A protein surface that mixes aromatic rings with acidic side chains poses a double problem: a binder must cover the rings while finding partners for any polar groups it takes out of water. The target here, a bacterial 8-oxo-dGTP diphosphatase, has such a surface, and the binder is a nanobody. All structures and mutational effects below come from computer prediction, not measurement.

Target sequence: MNPVKKVYAYVVRYVEGEPQILTLQPLENLSDLRVPRRILKNQEDTYSSVLQEVKDQTGIEEFEDMTFVTDDLWKSEDGNLYHRFFYRLVTADESGEVSDSDDFHMQWISREEQVPFQEGYGDYISRVF

Starting nanobody: EVQLQASGGGFVQPGGSLRLSCAASGYTRSILAMGWFRQAPGKEREFVSAIFVSGSAVTYYADSVKGRFTISRDNSKNTVYLQMNSLRAEDTATYYCAPSRDPGDVSDPGLYAYWGQGTQVTVSS

Here is the predicted structure of the unmutated complex.
Amino acid sequence: MNPVKKVYAYVVRYVEGEPQILTLQPLENLSDLRVPRRILKNQEDTYSSVLQEVKDQTGIEEFEDMTFVTDDLWKSEDGNLYHRFFYRLVTADESGEVSDSDDFHMQWISREEQVPFQEGYGDYISRVF
Amino acid sequence: EVQLQASGGGFVQPGGSLRLSCAASGYTRSILAMGWFRQAPGKEREFVSAIFVSGSAVTYYADSVKGRFTISRDNSKNTVYLQMNSLRAEDTATYYCAPSRDPGDVSDPGLYAYWGQGTQVTVSS
């Protein structure tokens, strides 16, 4: 009856005043991009969960700003129903690269780059550029 | 400056139904969710149900009321309703509504800074 909660993080940095978003490119076979996300248990807080997921996935712990972007009810292609929460997290002014993980190549994309996102990941990206 | 008015309580026999209303007025622009809580004498306030104000109107229920209570919203009136069916003696409580401006855990009473006046629901044979 209650939908499953899911959080997404649009992690933003500014380079010469222009925004870039951190993306995760799967190292296996798939070119479509993701952003950090987590499926939550019923009692988990979305705010703390998204911070923890970004830290776990990317190592980034320090943010200049964090805002709630929006929420929605979303049905995945598998038929699972999610209550999704989207957050914008602005990193401290860093110019360095985020290290790849075992599963993903980490890359910053600019507003001008038109890149394919896996289902659902890019749905509100225009609100954070 | 947000003001909440809960109404619709009353006396009902077990198995009966009541419909509660919670009307919000004042500064409502940044409200993300509206929650219903209840408190019986000598007990802590407990979560009943919540609804998000997004276009999808996502709803949450405490396990004890799932299948018996239905929360809904009239977007045009800034009013949330709690339809309570198959009422039981243990549903007897003062029912409170509260707004949340925080997308956290809507079942946590700590998420809510403002509480309206409650409306009494009494279920007795």
């Amino acid at each position: 009856m209650n939908p499953v909660k899911k959080v997404y993080a649009y992690v933003v940095r500014y380079v010469e005043g222009e925004p870039q978003i951190l993306t995760l490119q799967p190292l296996e076979n798939l070119s479509d991009l993701r952003v950090p996300r987590r499926i939550l248990k019923n009692q988990e807080d979305t705010y703390s969960s998204v911070l923890q997921e970004v830290k776990d996935q990317t190592g980034i712990e320090e943010f200049e700003d964090m805002t709630f972007v929006t929420d929605d009810l979303w049905k995945s292609e598998d038929g699972n129903l999610y209550h999704r929460f989207f957050y914008r997290l602005v990193t401290a002014d860093e110019s360095g690269e985020v290290s790849d993980s075992d599963d993903f190549h980490m890359q910053w994309i600019s507003r001008e780059e038109q890149v394919p996102f896996q289902e659902g990941y890019g749905d509100y990206i225009s609100r954070v550029f | 400056e947000v003001q909440l008015q809960a109404s619709g309580g009353g006396f009902v026999q077990p198995g009966g139904s009541l419909r509660l209303s919670c009307a919000a007025s004042g500064y409502t622009r940044s409200i993300l969710a509206m929650g219903w809580f209840r408190q019986a004498p000598g007990k802590e306030r407990e979560f009943v149900s919540a609804i998000f104000v997004s276009g999808s109107a996502v709803t949450y229920y405490a396990d004890s009321v799932k299948g018996r209570f239905t929360i809904s919203r009239d977007n045009s009136k800034n009013t949330v309703y709690l339809q309570m069916n198959s009422l039981r003696a243990e549903d007897t409580a003062t029912y409170y509504c509260a707004p949340s401006r925080d997308p956290g855990d809507v079942s946590d009473p700590g998420l809510y800074a403002y509480w309206g006046q409650g409306t009494q629901v009494t279920v007795s044979s």

Numbering is sequential along each chain, with no antibody scheme. Each candidate mutates the best design so far, initially the starting nanobody, and is compared with it.

The first candidate has valine in place of Pro103, a CDR3 residue that rests against target Phe68 and Phe85 and hydrogen-bonds through its backbone to target Thr46. Predicted affinity is lower, and no reliable binding geometry emerges. Proline's ring restricts the backbone, and may shape the loop to fit this aromatic patch.

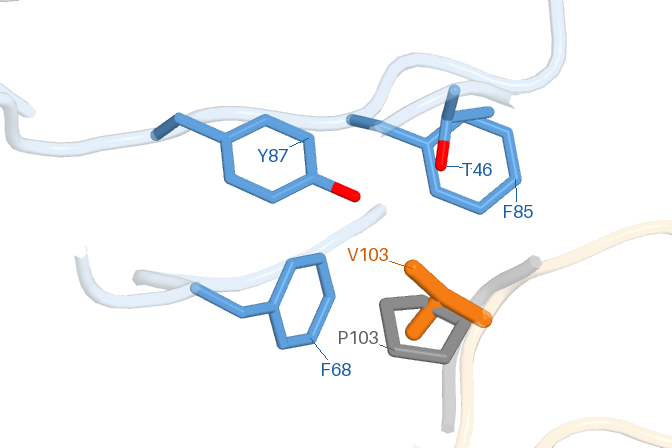
Valine in place of Pro103 near target Thr46, Phe68 and Phe85, with the old side chain gray, the new one orange and target residues blue. These views use one predicted model apiece and draw its polar contacts as dashes; the discussion ignores those that don't recur across predictions.

Next come isoleucine in place of Val58, which touches target Pro3, Leu73 and His83 from CDR2, and serine in place of CDR3's Arg101, which has no lasting partner. The pair is predicted to impair binding, leaving the nanobody's position uncertain. The larger isoleucine might crowd its neighbors, but the two effects cannot be separated.

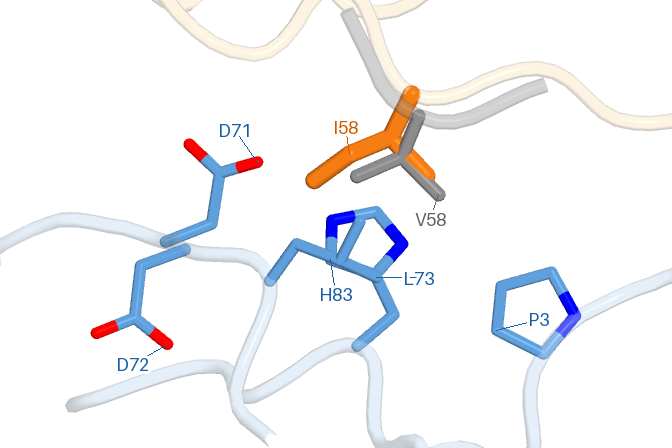
Isoleucine in place of Val58, with target Pro3, Leu73 and His83.

Another candidate puts serine in place of Leu32 in CDR1, and asparagine and alanine in place of Phe52 and Ser54 in CDR2. On the target, the leucine meets Phe68, the phenylalanine meets His83 and Phe85, and the original serine grazes Asp71. Predicted affinity is far lower, with no convincing complex. Putting polar groups against aromatic rings is a plausible cause.

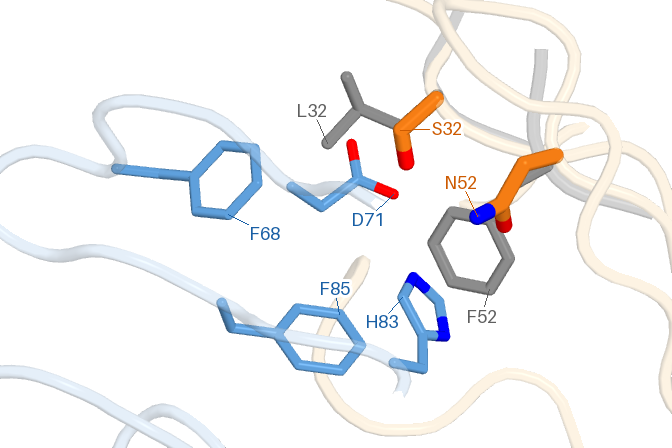
Asparagine in place of Phe52 and serine in place of Leu32, overlaid on the earlier complex with target Phe68, His83 and Phe85.

Threonine in place of Asp105 removes a CDR3 charge that only brushes target Lys5, Asn42, Gln43 and Asp45. Predicted affinity is about the same, and the mutation is not kept. The threonine hydrogen-bonds to the backbone of target Gln43 and binder Asp102 engages target Asp45 and Thr46, but binder Val58 and Pro103 lose contacts, perhaps cancelling the gains.

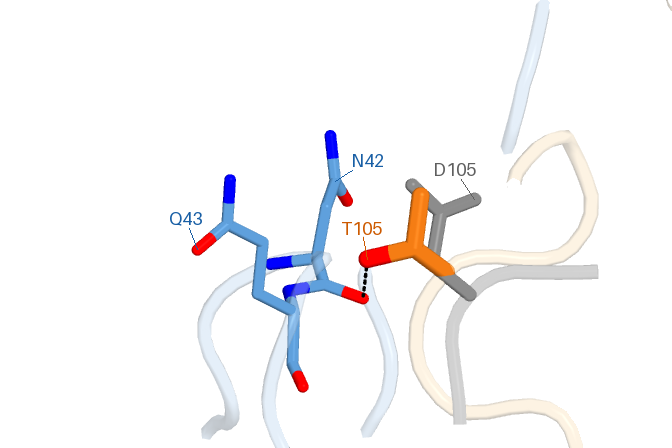
Threonine in place of Asp105, with target Asn42 and Gln43.

Alanine in place of Leu32 shortens the side chain touching target Phe68, and comes with isoleucine in place of Val58, beside target Pro3, Leu73 and His83. This is expected to reduce affinity sharply. The new contacts cannot be assigned, though alanine is probably too short to cover the ring.

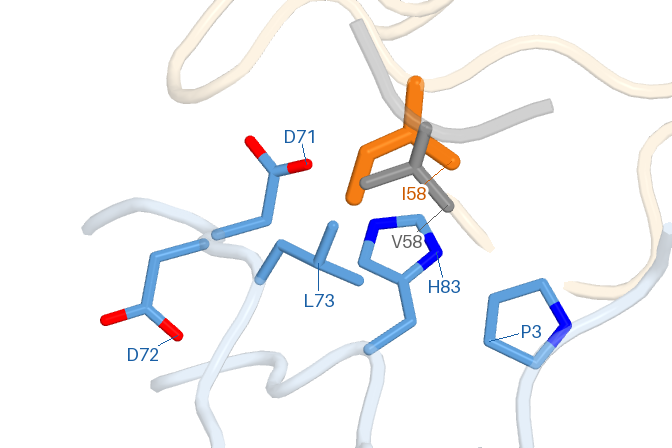
Isoleucine in place of Val58, among target Pro3, Leu73 and His83.

Now consider threonine in place of Phe52, leucine in place of Val58 and tryptophan in place of Pro103. Together the original residues cover target Pro3, Phe68, Leu73, His83 and Phe85. The combination is predicted to impair binding severely and yields no dependable arrangement. Reshaping so much nonpolar surface likely spoils the fit.

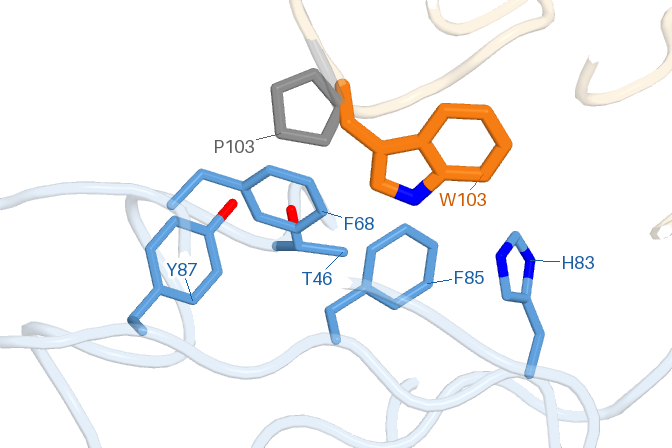
Tryptophan in place of Pro103, overlaid on the earlier complex with target Phe68 and Phe85.

The next candidate combines glutamate in place of CDR2's Gly55, serine in place of Arg101 and threonine in place of Asp105. The glycine and arginine lack consistent contacts, while the aspartate skims the target around Gln43 and Asp45. Predicted affinity is higher, making this the best design so far. Thr105 lies against target Asp45, and binder Ser56 gains a hydrogen bond to target Asp71; Glu55 and Ser101 find no regular partner. Reduced repulsion from target Asp45 may help, but the threonine alone made little difference, so the gain belongs to the combination.

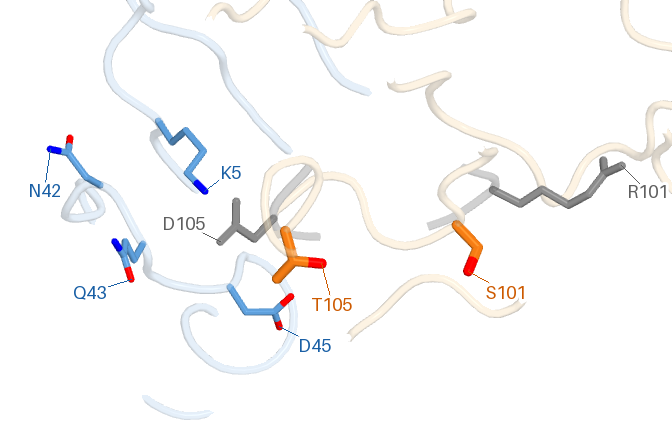
Threonine in place of Asp105 and serine in place of Arg101, with target Lys5, Gln43 and Asp45.

Arginine in place of Gly104 adds a long, positive side chain where the CDR3 backbone hydrogen-bonds to target Lys5. Expected affinity hardly changes, so glycine stays. The arginine lies along target Asp45 and Tyr47 and bonds backbone to backbone with target Thr46, which may merely repay the lost hydrogen bond.

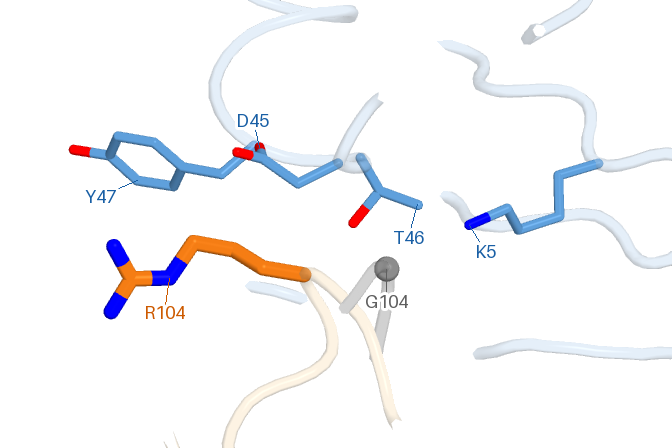
Arginine in place of Gly104, with target Lys5, Asp45, Thr46 and Tyr47.

Valine in place of Gly104, the partner of target Lys5, is then paired with serine in place of Asp102, which sits near the like charge of target Asp45. Predicted affinity is much lower, and the complex is poorly defined. Any relief of repulsion seems outweighed, perhaps because branched valine resists backbone angles that glycine allows.

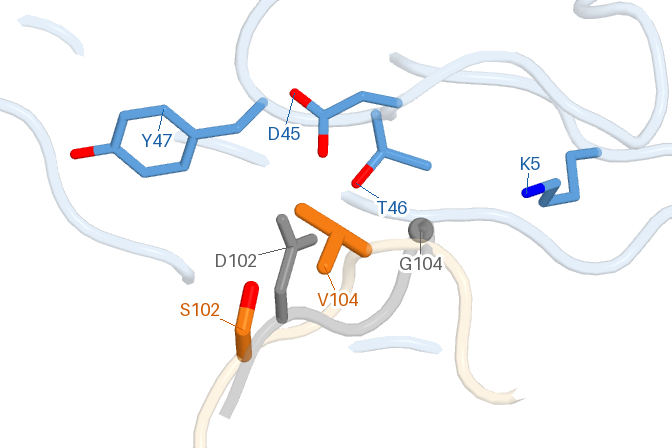
Valine in place of Gly104 and serine in place of Asp102, with target Lys5 and Asp45.

Lysine in place of Gly104 again alters the residue bonded to target Lys5. It is expected to reduce affinity. Like arginine, it reaches target Asp45 and Tyr47, but it lacks the compensating backbone bond to target Thr46, which may explain the difference.

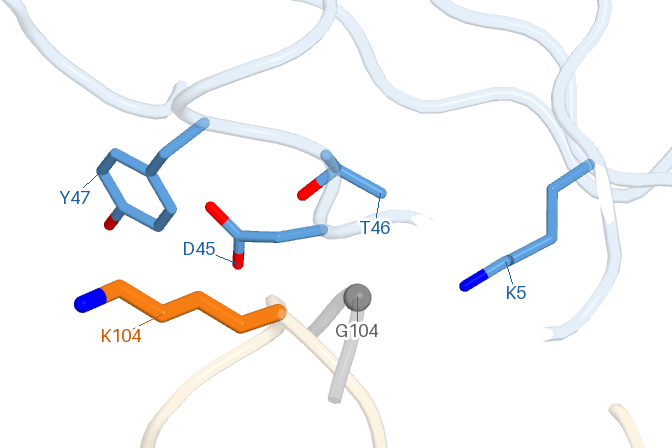
Lysine in place of Gly104, with target Lys5, Asp45 and Tyr47.

Isoleucine in place of Leu32 moves a branch in the side chain facing target Phe68. Predicted binding is essentially unchanged, and leucine is retained. The contact survives, suggesting that nonpolar bulk matters more here than exact shape.

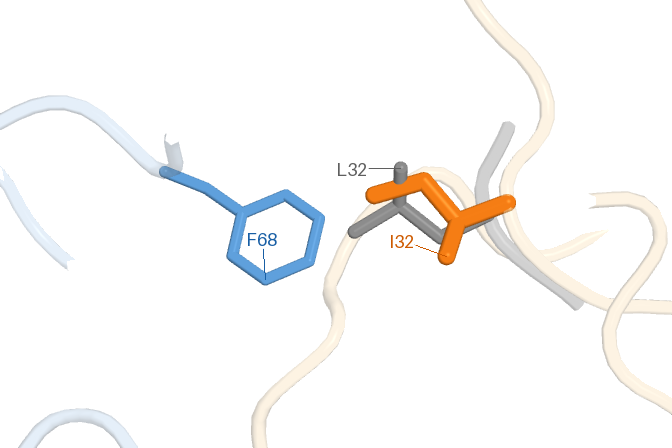
Isoleucine in place of Leu32, with target Phe68.

Lysine in place of Ser56 changes a CDR2 residue that hydrogen-bonds to target Asp71 and touches target Asp72, while tyrosine in place of Gly104 changes the partner of target Lys5. Together they are predicted to impair binding greatly, with no trustworthy placement. Lysine would seem to suit acidic neighbors, but a lost hydrogen bond or tyrosine's bulk could override that attraction.

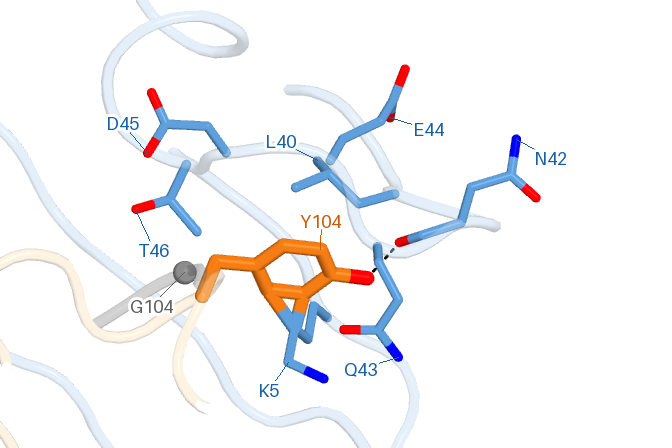
Tyrosine in place of Gly104, with target Lys5, Gln43 and Asp45.

Glutamate in place of Asp102 lengthens the acid near target Asp45 by one methylene group. Predicted affinity is far lower. No contacts can be read reliably, but the extra reach might bring the negative charges closer or misplace the carboxylate.

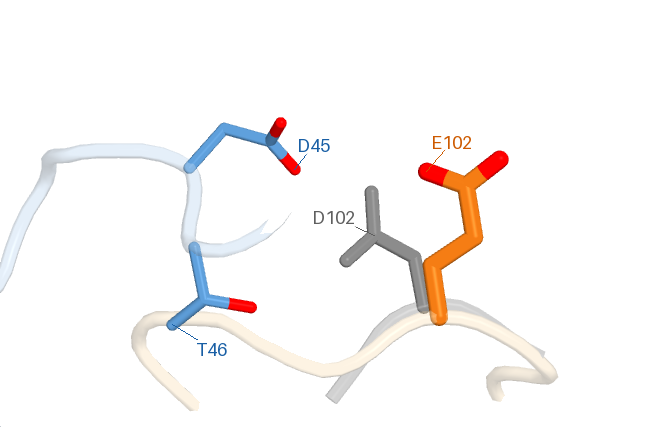
Glutamate in place of Asp102, with target Asp45 and Thr46.

Methionine in place of Phe52 exchanges the ring against target His83 and Phe85 for a flexible nonpolar chain. This is expected to enhance affinity, and it is carried forward. Met52 touches target Asp71 and His83, and binder Asp102 gains hydrogen bonds to target Thr46, although contacts with target Asn2, Pro3 and Asp72 are lost elsewhere. Flexibility may let the loops settle more favorably.

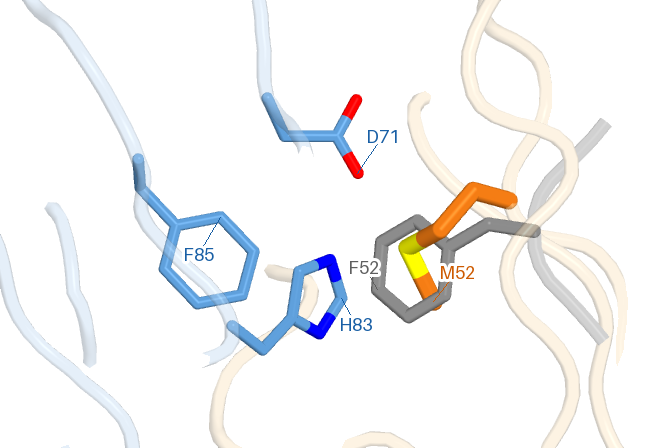
Methionine in place of Phe52, with target Asp71, His83 and Phe85.

Also in CDR2, arginine in place of Val53, which has no stable contact, accompanies asparagine in place of Ser56, which hydrogen-bonds to target Asp71. The pair is predicted to improve binding, and both are kept. Asn56 and binder Ser54 now bond to the backbone of target Asp71, Asn56 and binder Val58 meet target Asp72, and binder Pro103 gains contact with target Phe68. The backbone bonds are a likely reason, though Arg53, itself without a steady partner, could contribute indirectly.

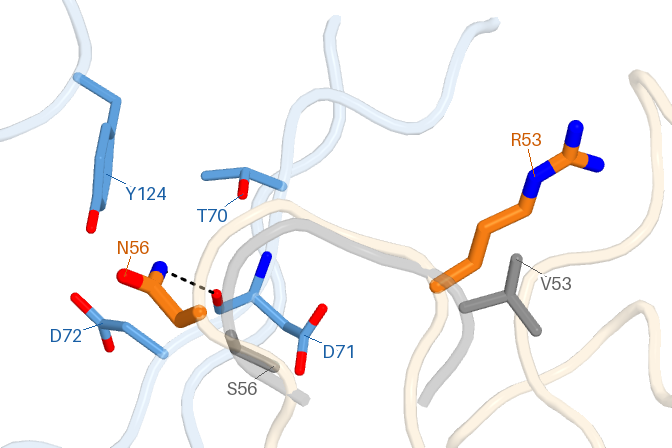
Asparagine in place of Ser56 and arginine in place of Val53, with target Thr70, Asp71 and Asp72.

Aspartate in place of Ser54 replaces a residue that hydrogen-bonds to both the backbone and side chain of target Asp71. This is expected to reduce affinity greatly, and no credible complex results. The carboxylate cannot donate a hydrogen bond as a hydroxyl can, and probably repels the target's acid.

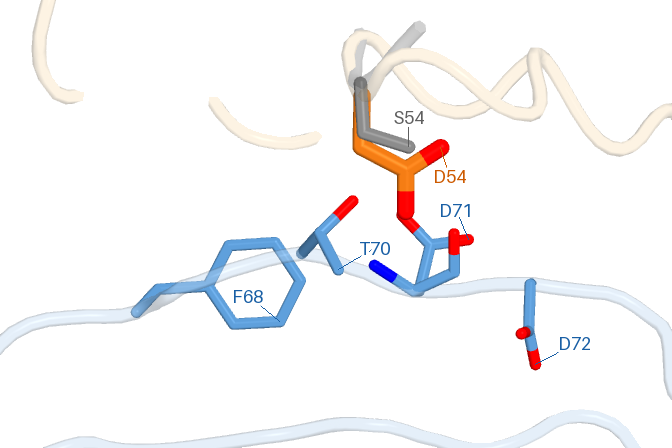
Aspartate in place of Ser54, overlaid on the earlier complex with target Thr70, Asp71 and Asp72.

The best design overall carries Met52, Arg53, Glu55, Asn56, Ser101 and Thr105. Its predicted affinity is far higher than the starting nanobody's, although its interface is modelled with only moderate confidence.

Final nanobody: EVQLQASGGGFVQPGGSLRLSCAASGYTRSILAMGWFRQAPGKEREFVSAIMRSENAVTYYADSVKGRFTISRDNSKNTVYLQMNSLRAEDTATYYCAPSSDPGTVSDPGLYAYWGQGTQVTVSS

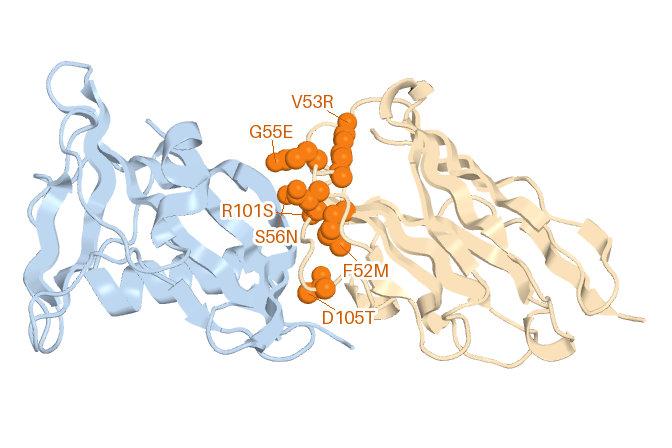
The whole final complex, with the target pale blue, the binder pale orange and mutated side chains as orange spheres.

The predictions favor nonpolar cover for this target's rings: leucine or isoleucine at binder position 32 against Phe68, Pro103 against Phe68 and Phe85, and flexible Met52, compact Val58 and framework Tyr60 around His83. Around that core they favor well-placed polar groups. In the final model, binder Ser54 and Asn56 hold target Asp71, while binder Glu55 now hydrogen-bonds to target Thr70 and forms a salt bridge with target Arg127. In CDR3, the short Asp102 bonds to target Thr46 and Tyr47, Gly104 bonds to target Lys5, and Thr105 and Ser107 meet target Gln43.

The clearest things to avoid in the binder are aspartate at 54 and glutamate at 102, followed by valine at 103 and lysine at 104. Small or polar residues at 32 and 52 also look unfavorable, though that evidence comes only from combined mutations.